The binder covers a surface of ThiS, a bacterial sulfur carrier protein, made largely of β-strands and the start of the C-terminal tail. Hydrophobic side chains sit in the middle of this patch, with glutamates and arginines around them.

The target sequence: MRVTVNGESRELDASLSVADLVRSLSLSAGRIAVEINEEVVPRDAYAARRLAAGDRVEIVHFVGGG

The starting design, a 94-residue minibinder: GLGDALEAEFELVLKAKGETLTFTNVSEGPRRHYSAASPRLGIDVYILFVPAPKPADRRVKVFVELPDGRIHVKIFTDNVTKEEVAAFIEEVIQ

The binder lays its own β-sheet across target V60 and F62, with salt bridges on either side. Each variant is made from the best design so far, the incumbent, and compared with it. All structures and binding changes are computed predictions, not measurements.

## F63E

Does the F63E variant still hold onto the target as well as before? No, it is predicted to hold on far less well. Binder F63, on strand 5, lies against target E35, V60 and F62, and with glutamate there the complex cannot be modelled with confidence. A negative charge probably suits neither the two hydrophobic neighbours nor the acidic one. The starting design remains the incumbent.

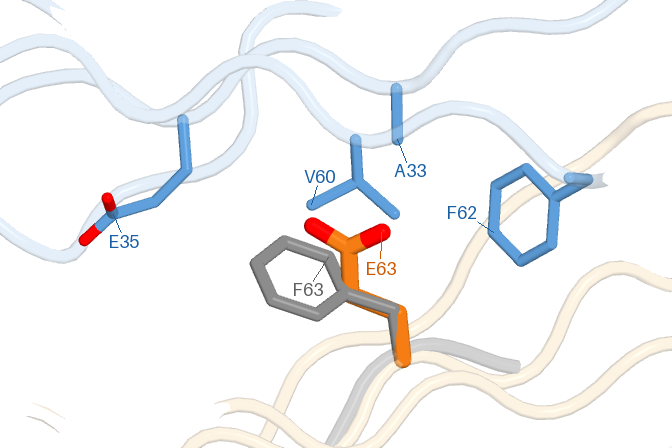
F63E laid onto the earlier design's pose, with the old side chain gray, the new one orange, and target A33, E35, V60 and F62 blue. These views use one predicted model apiece and draw its polar contacts as dashes; the text goes by what most predictions agree on, which may be fewer bonds.

## D44V/K61N

D44V/K61N: keep or toss, binding-wise? Toss; predicted binding worsens. Binder D44, on strand 4, pairs with target R31 and touches F62, while binder K61, on strand 5, pairs with target E35. Neutral replacements cannot form these salt bridges, which may be the problem, but the variant has no reliable placement and neither mutation can be singled out.

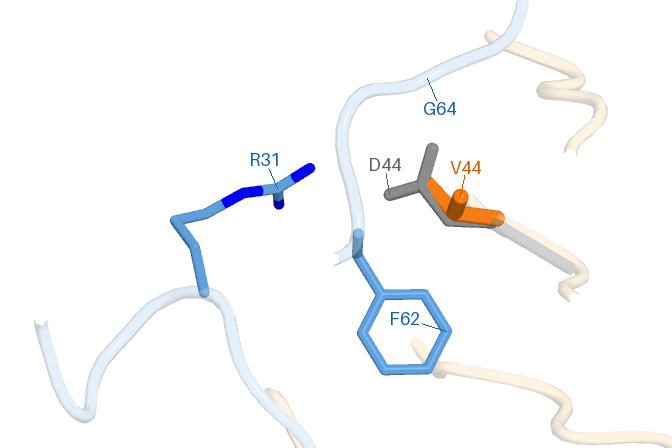
D44V superimposed on the earlier pose, with target R31, F62 and G64.

## A37Q/F63L

Is A37Q/F63L likely to hurt the interaction with the target? Yes, it is expected to, and it is dropped. Binder A37, on strand 3, rests against target G64. Leucine keeps binder position 63 hydrophobic but offers less surface than the ring that meets target V60 and F62. That could explain the loss, though the new arrangement is uncertain and the glutamine may contribute.

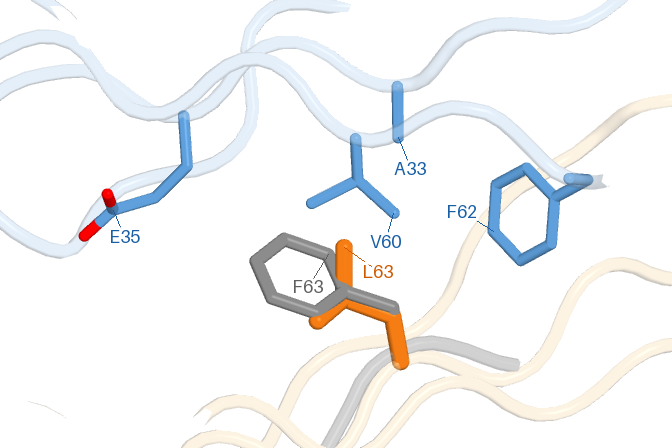
F63L superimposed on the earlier pose, with target A33, E35, V60 and F62.

## A37R

Does the A37R variant grip the target as well as the incumbent? Yes, about as well in the prediction, so the incumbent stays. The alanine's contact with target G64 disappears, and the arginine finds no lasting partner. That small contact with the tail seems to be worth little.

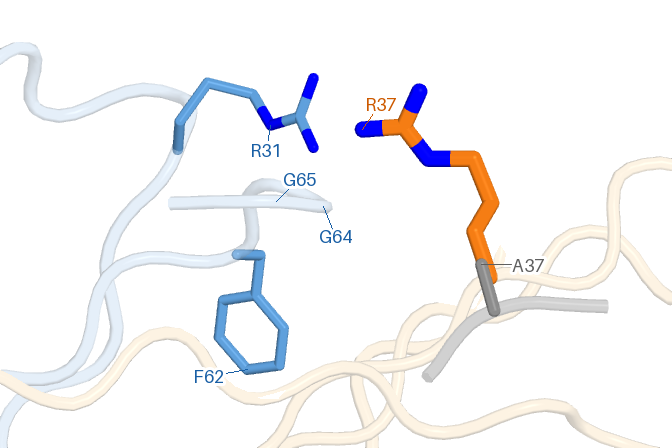
A37R with target R31, F62, G64 and G65.

## K61H/I75N

Keep or toss K61H/I75N? Toss; modelled binding weakens, and the binder's position becomes uncertain. In the incumbent, K61 bridges to target E35, and I75, on strand 6, leans on target E38. Histidine is shorter than lysine and mostly uncharged, while asparagine gives up isoleucine's nonpolar surface. Either change could be responsible.

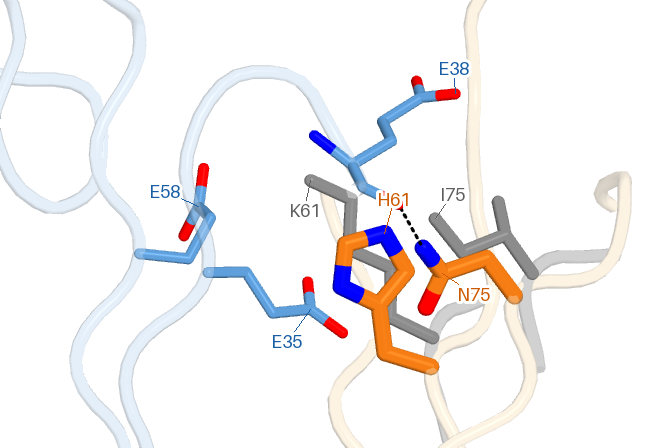
K61H/I75N with target E35, E38 and E58.

## A8E/A37S

Would A8E/A37S harm the interaction? No, it is predicted to stay about the same, and the pair is not adopted. Binder position 8 is in a loop with no steady hold on the target either way. At binder position 37, contact with target G64 gives way to a light brush with G65. Elsewhere, binder K61 settles against target E35, while binder E65 and G69 lose their bonds to target R43.

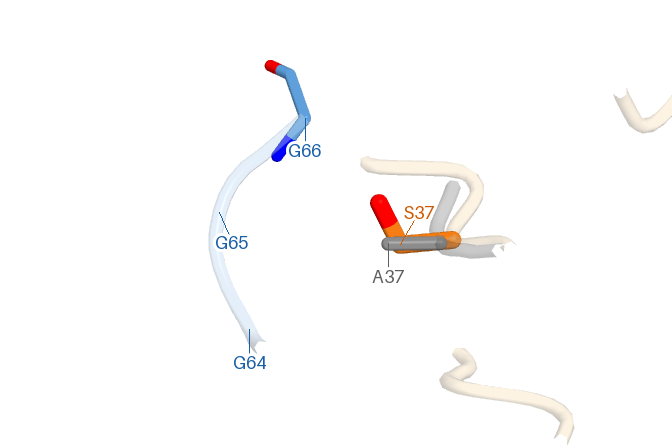
A37S with target G64, G65 and G66.

## H33E

Does the H33E variant hold on as well as before? Yes, and it is predicted to hold even better, becoming the incumbent. Neither histidine nor glutamate at this strand 3 position steadily touches the target, so direct contacts do not explain the gain. Binder K61 does pick up a salt bridge to target E58, which suggests an indirect effect.

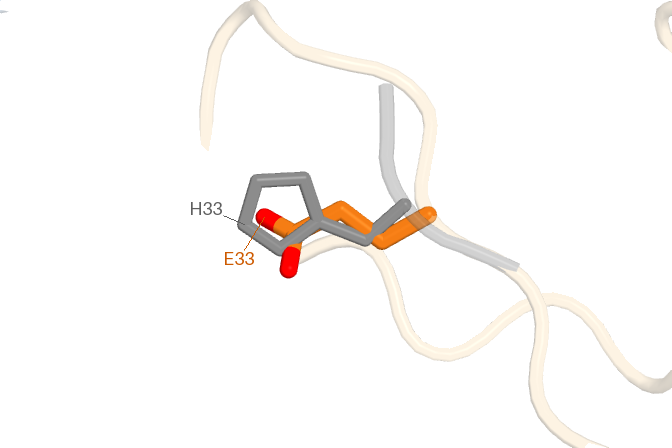
H33E, with no target residue close enough to be drawn.

## V73L

V73L: keep or toss? Keep; computed binding improves, and the mutation joins H33E. On strand 6, the incumbent's valine only grazes target V40, whereas leucine fits against target E35, E38 and V40. Its longer reach probably fills a gap. Even glutamates offer some nonpolar surface, along the carbons that lead to their charged tips.

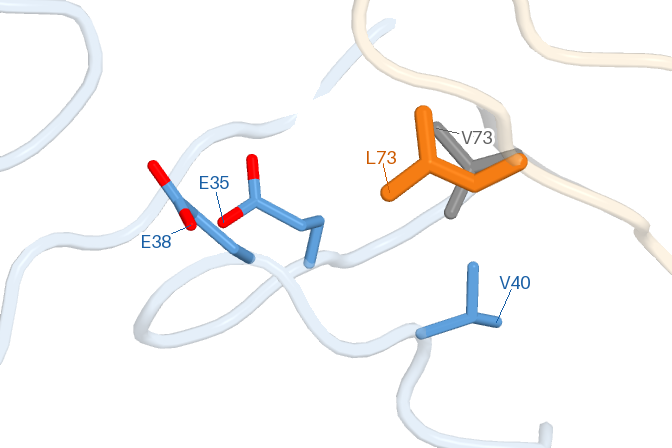
V73L with target E35, E38 and V40.

## D44R/Y46H

Is D44R/Y46H likely to damage the interaction? No, the prediction is that it helps, and both strand 4 mutations are carried forward. In the incumbent, D44 touches target F62 but no longer pairs with target R31. Arginine lies against both, despite bringing two positive charges close together. Binder Y46 contacts target V60, H61 and F62; histidine keeps V60 and F62 and hydrogen-bonds to the backbone of H61. The new packing or the new bond may outweigh the repulsion, but their shares cannot be separated.

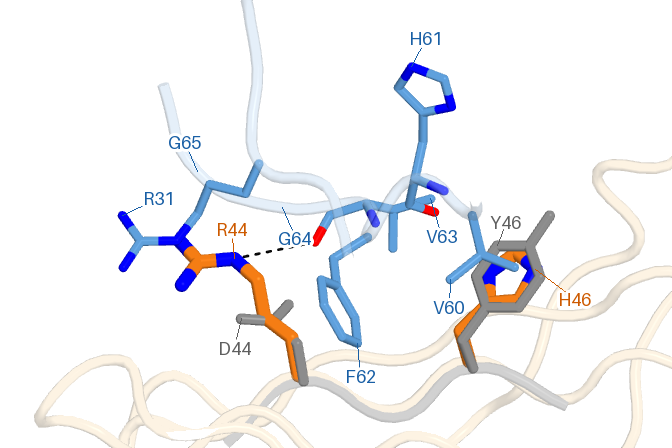
D44R/Y46H with target R31 and the stretch from V60 to G65.

## K61N/E65F

Does the K61N/E65F variant keep its hold on the target? No, its predicted hold is far weaker, with no dependable bound structure, and it is discarded. On strand 5 of the incumbent, K61 pairs with target E35 and E58, while E65 pairs with target R31 and R43 and touches F62. Removing both charges probably undoes the match to the acidic and basic sides of the site at once.

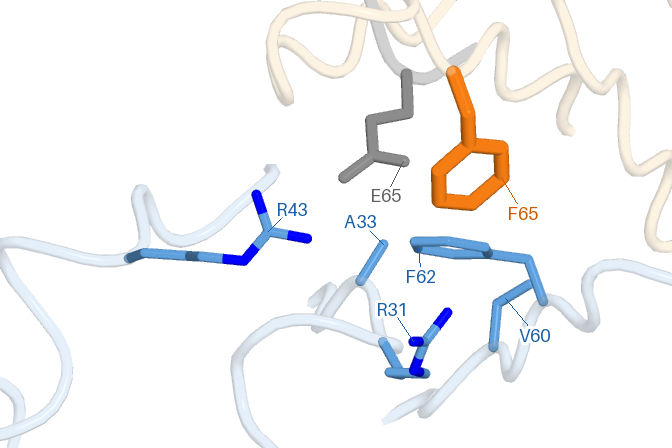
E65F with target R31, A33, R43, V60 and F62.

## R44K/L48K

Is R44K/L48K one to keep or to toss? Toss; predicted binding declines. Binder K44 still touches target F62 but loses the arginine's contact with target R31. Further along strand 4, L48 rests on target E58. Lysine there forms a salt bridge to E58, hydrogen-bonds to target N6 and the I59 backbone, and touches V60. However, binder K61 loses its own bridge to E58, so the lysines may compete. New polar contacts do not guarantee a net gain.

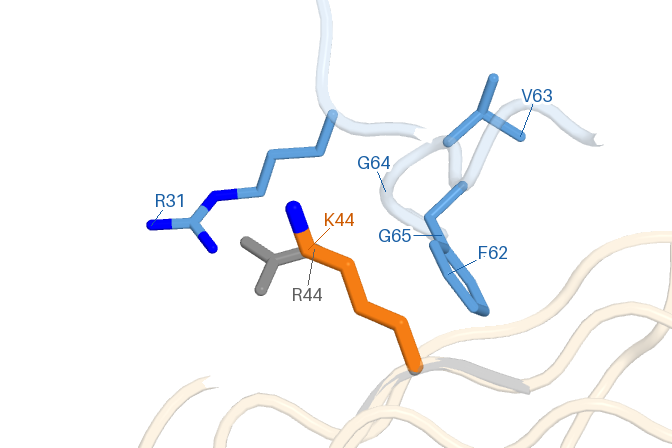
R44K with target R31, F62, V63, G64 and G65.

## E28P/H46A

Should we expect E28P/H46A to hurt the interaction? No, it is predicted to help, and this variant becomes the incumbent. Binder position 28, in a loop, has no steady target contact before or after. Binder A46 gives up the hydrogen bond to target H61 but still touches V60 and F62.

Around it, binder E33 now meets target V60, binder S35 meets target F62, and binder R31 bonds to the backbone of target I59, although binder K61 lets go of target E58. The smaller side chain may let the sheet settle closer, or proline may stiffen its loop; neither mutation is tested alone.

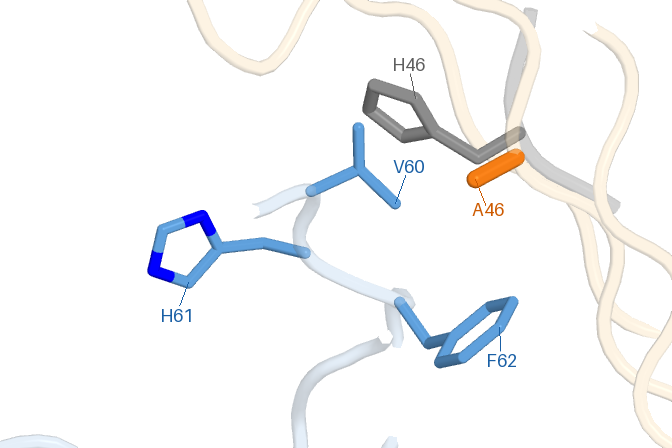
H46A with target V60, H61 and F62.

## V45I

Does the V45I variant hold the target as firmly as before? Yes, about as firmly in the model, and the incumbent stands. Both side chains only skim target F62. Neighbours along a strand point in opposite directions, so binder position 45 probably faces away from the surface that 44 and 46 present.

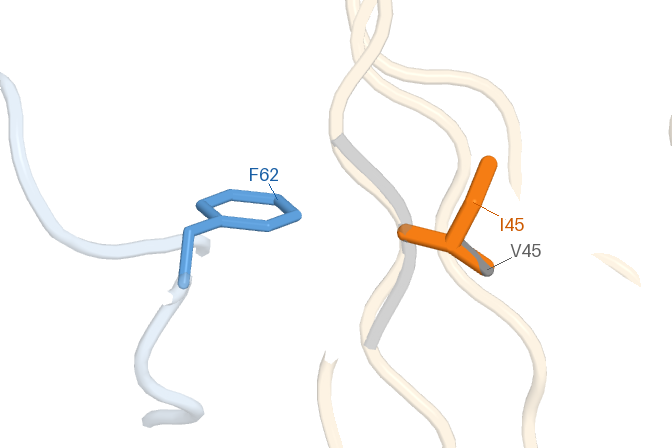
V45I with target F62.

## E33V/S35Q

E33V/S35Q: keep or toss, as far as binding goes? Either; predicted binding is about the same, so the incumbent stays. Binder E33 rests on target V60, while valine only brushes V60 and H61. At binder position 35, also on strand 3, glutamine keeps serine's contacts with target F62 and V63 but moves the backbone hydrogen bond from V63 to H61. Binder G69 gains a bond to target R43, and binder F63 loses touch with target V40. These exchanges appear to balance.

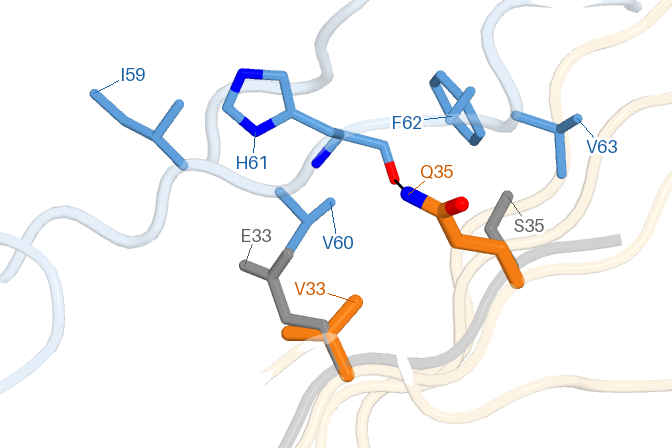
E33V/S35Q with target I59, V60, H61, F62 and V63.

## E33F/E65F

Is E33F/E65F likely to weaken the interaction? Yes, the predicted loss is large, and the pair is rejected. Both rings find partners: binder F33 lies on target V60 and H61, and binder F65 on target I32, A33 and F62. But the salt bridge from binder E65 to target R43 is gone, as are the hydrogen bonds from binder R31 to target N6 and I59 and from binder S35 to target V63. The added bulk may disturb the polar contacts. Both variants containing E65F fare very poorly, though each carries a second mutation.

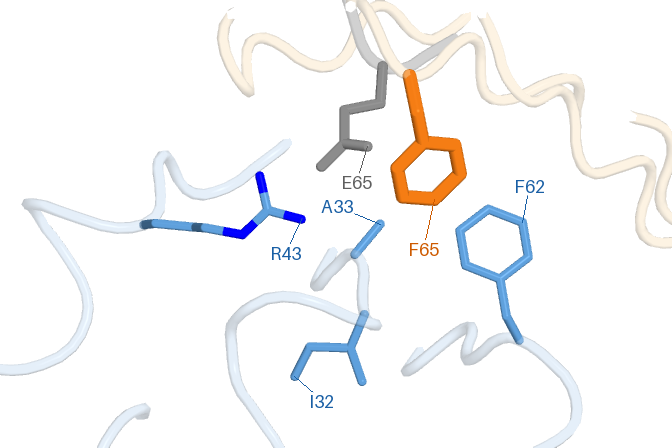
E65F with target I32, A33, R43 and F62.

## V26I

Does the V26I variant hang on as well as the incumbent? Yes, its computed binding is much the same, and it is not carried forward. On strand 2, isoleucine turns valine's faint contact with target H61 and V63 into fuller packing. Binder S35 meanwhile slips off target F62, perhaps cancelling any benefit.

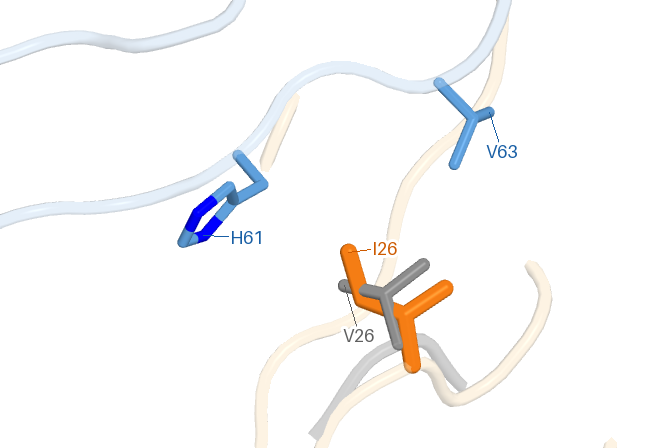
V26I with target H61 and V63.

## R44P

Keep or toss R44P? Toss; predicted binding falls sharply. The incumbent's R44 now hydrogen-bonds to the backbone of target G30 and lies on F62, close to the like charge of target R43. Proline retains only the F62 contact, while binder S35 loses target F62 and binder F63 loses target V40. Proline lacks a backbone NH and fits poorly in strands, so it may distort the sheet as well as remove a bond.

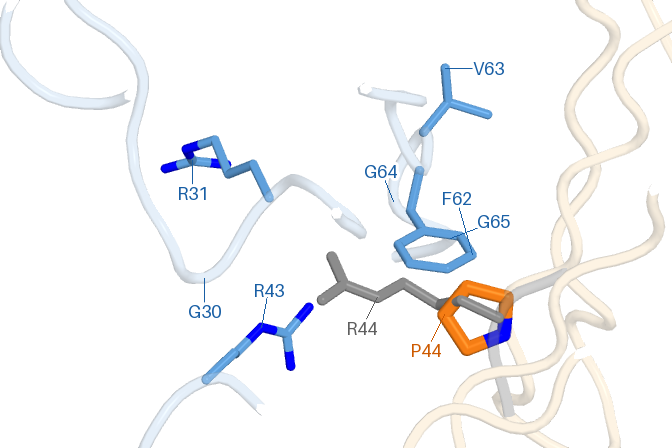
R44P with target G30, R31, R43 and the stretch from F62 to G65.

## L48H/I71F

Would L48H/I71F set the interaction back? Yes, by a wide margin in the prediction, so the incumbent stays. At binder position 48, packing against target E58 and V60 becomes a hydrogen bond to E58. On strand 6, F71 keeps isoleucine's contacts with target A33, V40 and F62 and adds R43. Binder V26 gains contact with target H61, but binder R31 loses its hydrogen bonds to target N6 and I59. Lost packing at 48 and crowding at 71 are both plausible causes.

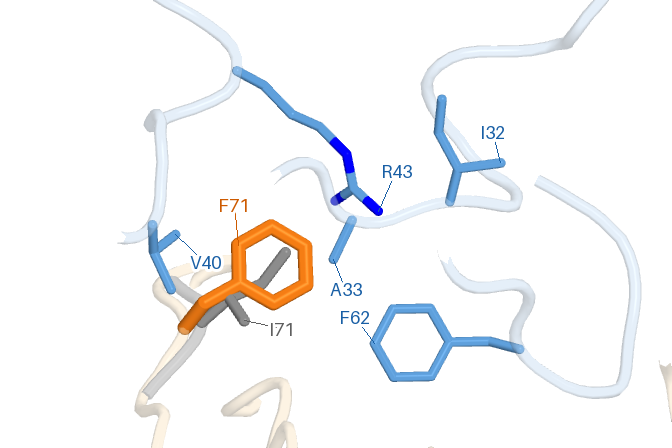
I71F with target I32, A33, V40, R43 and F62.

## A46V

Does the A46V variant still hold on as well? Yes, about as well by prediction, which leaves the incumbent in place. Valine touches target V60 and F62 just as alanine does, though binder S35 loses its contact with F62. Either small nonpolar side chain seems to fit here.

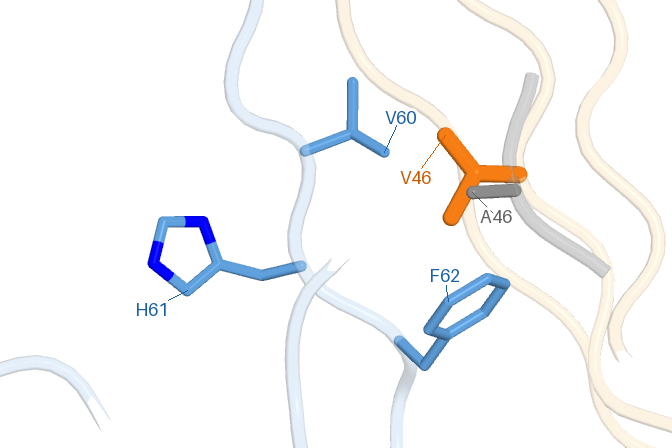
A46V with target V60, H61 and F62.

## What ThiS wants from a binder

The best design overall is the incumbent established by E28P/H46A. It differs from the start by E28P/H33E/D44R/Y46A/V73L, has a confidently modelled interface, and is predicted to bind far better.

Its sequence: GLGDALEAEFELVLKAKGETLTFTNVSPGPRREYSAASPRLGIRVAILFVPAPKPADRRVKVFVELPDGRIHLKIFTDNVTKEEVAAFIEEVIQ

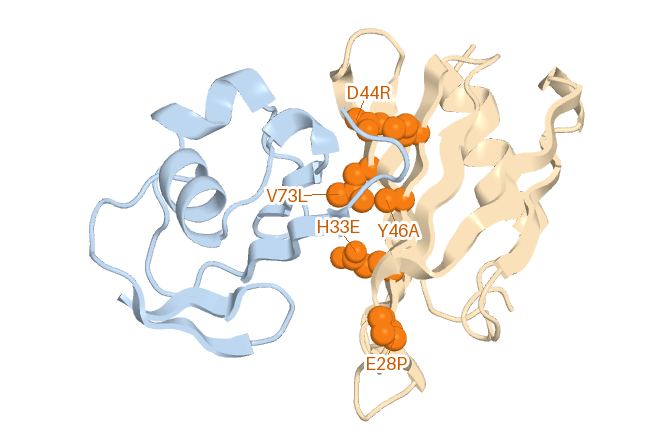
The whole final complex, with the target pale blue, the binder pale orange, and side chains that differ from the start as orange spheres.

The predictions favor a sheet with a hydrophobic centre over target A33, V40, V60 and F62. Binder F63 reaches all four, supported by aliphatic side chains at 48 and 71, leucine in preference to valine at 73, and a small residue such as alanine or valine at 46.

Around that centre, they favor matched polar partners: binder K61 for target E35, binder E65 for target R43, and binder R31 for target E58 and N6. Binder R44 and S35 add hydrogen bonds to the target's backbone, and glutamate is preferred to histidine at binder position 33. Binder positions 26, 37 and 45 tolerate the single mutations tried, without gain.

The clearest things to avoid in the binder are a negative charge at 63 and proline at 44. Paired mutations also argue, less directly, against removing the charges at 61 and 65, making 48 polar, or adding aromatic bulk at 33 and 71. Extra contacts are not predicted to help when they come at the cost of binder R31's hydrogen bonds to the target.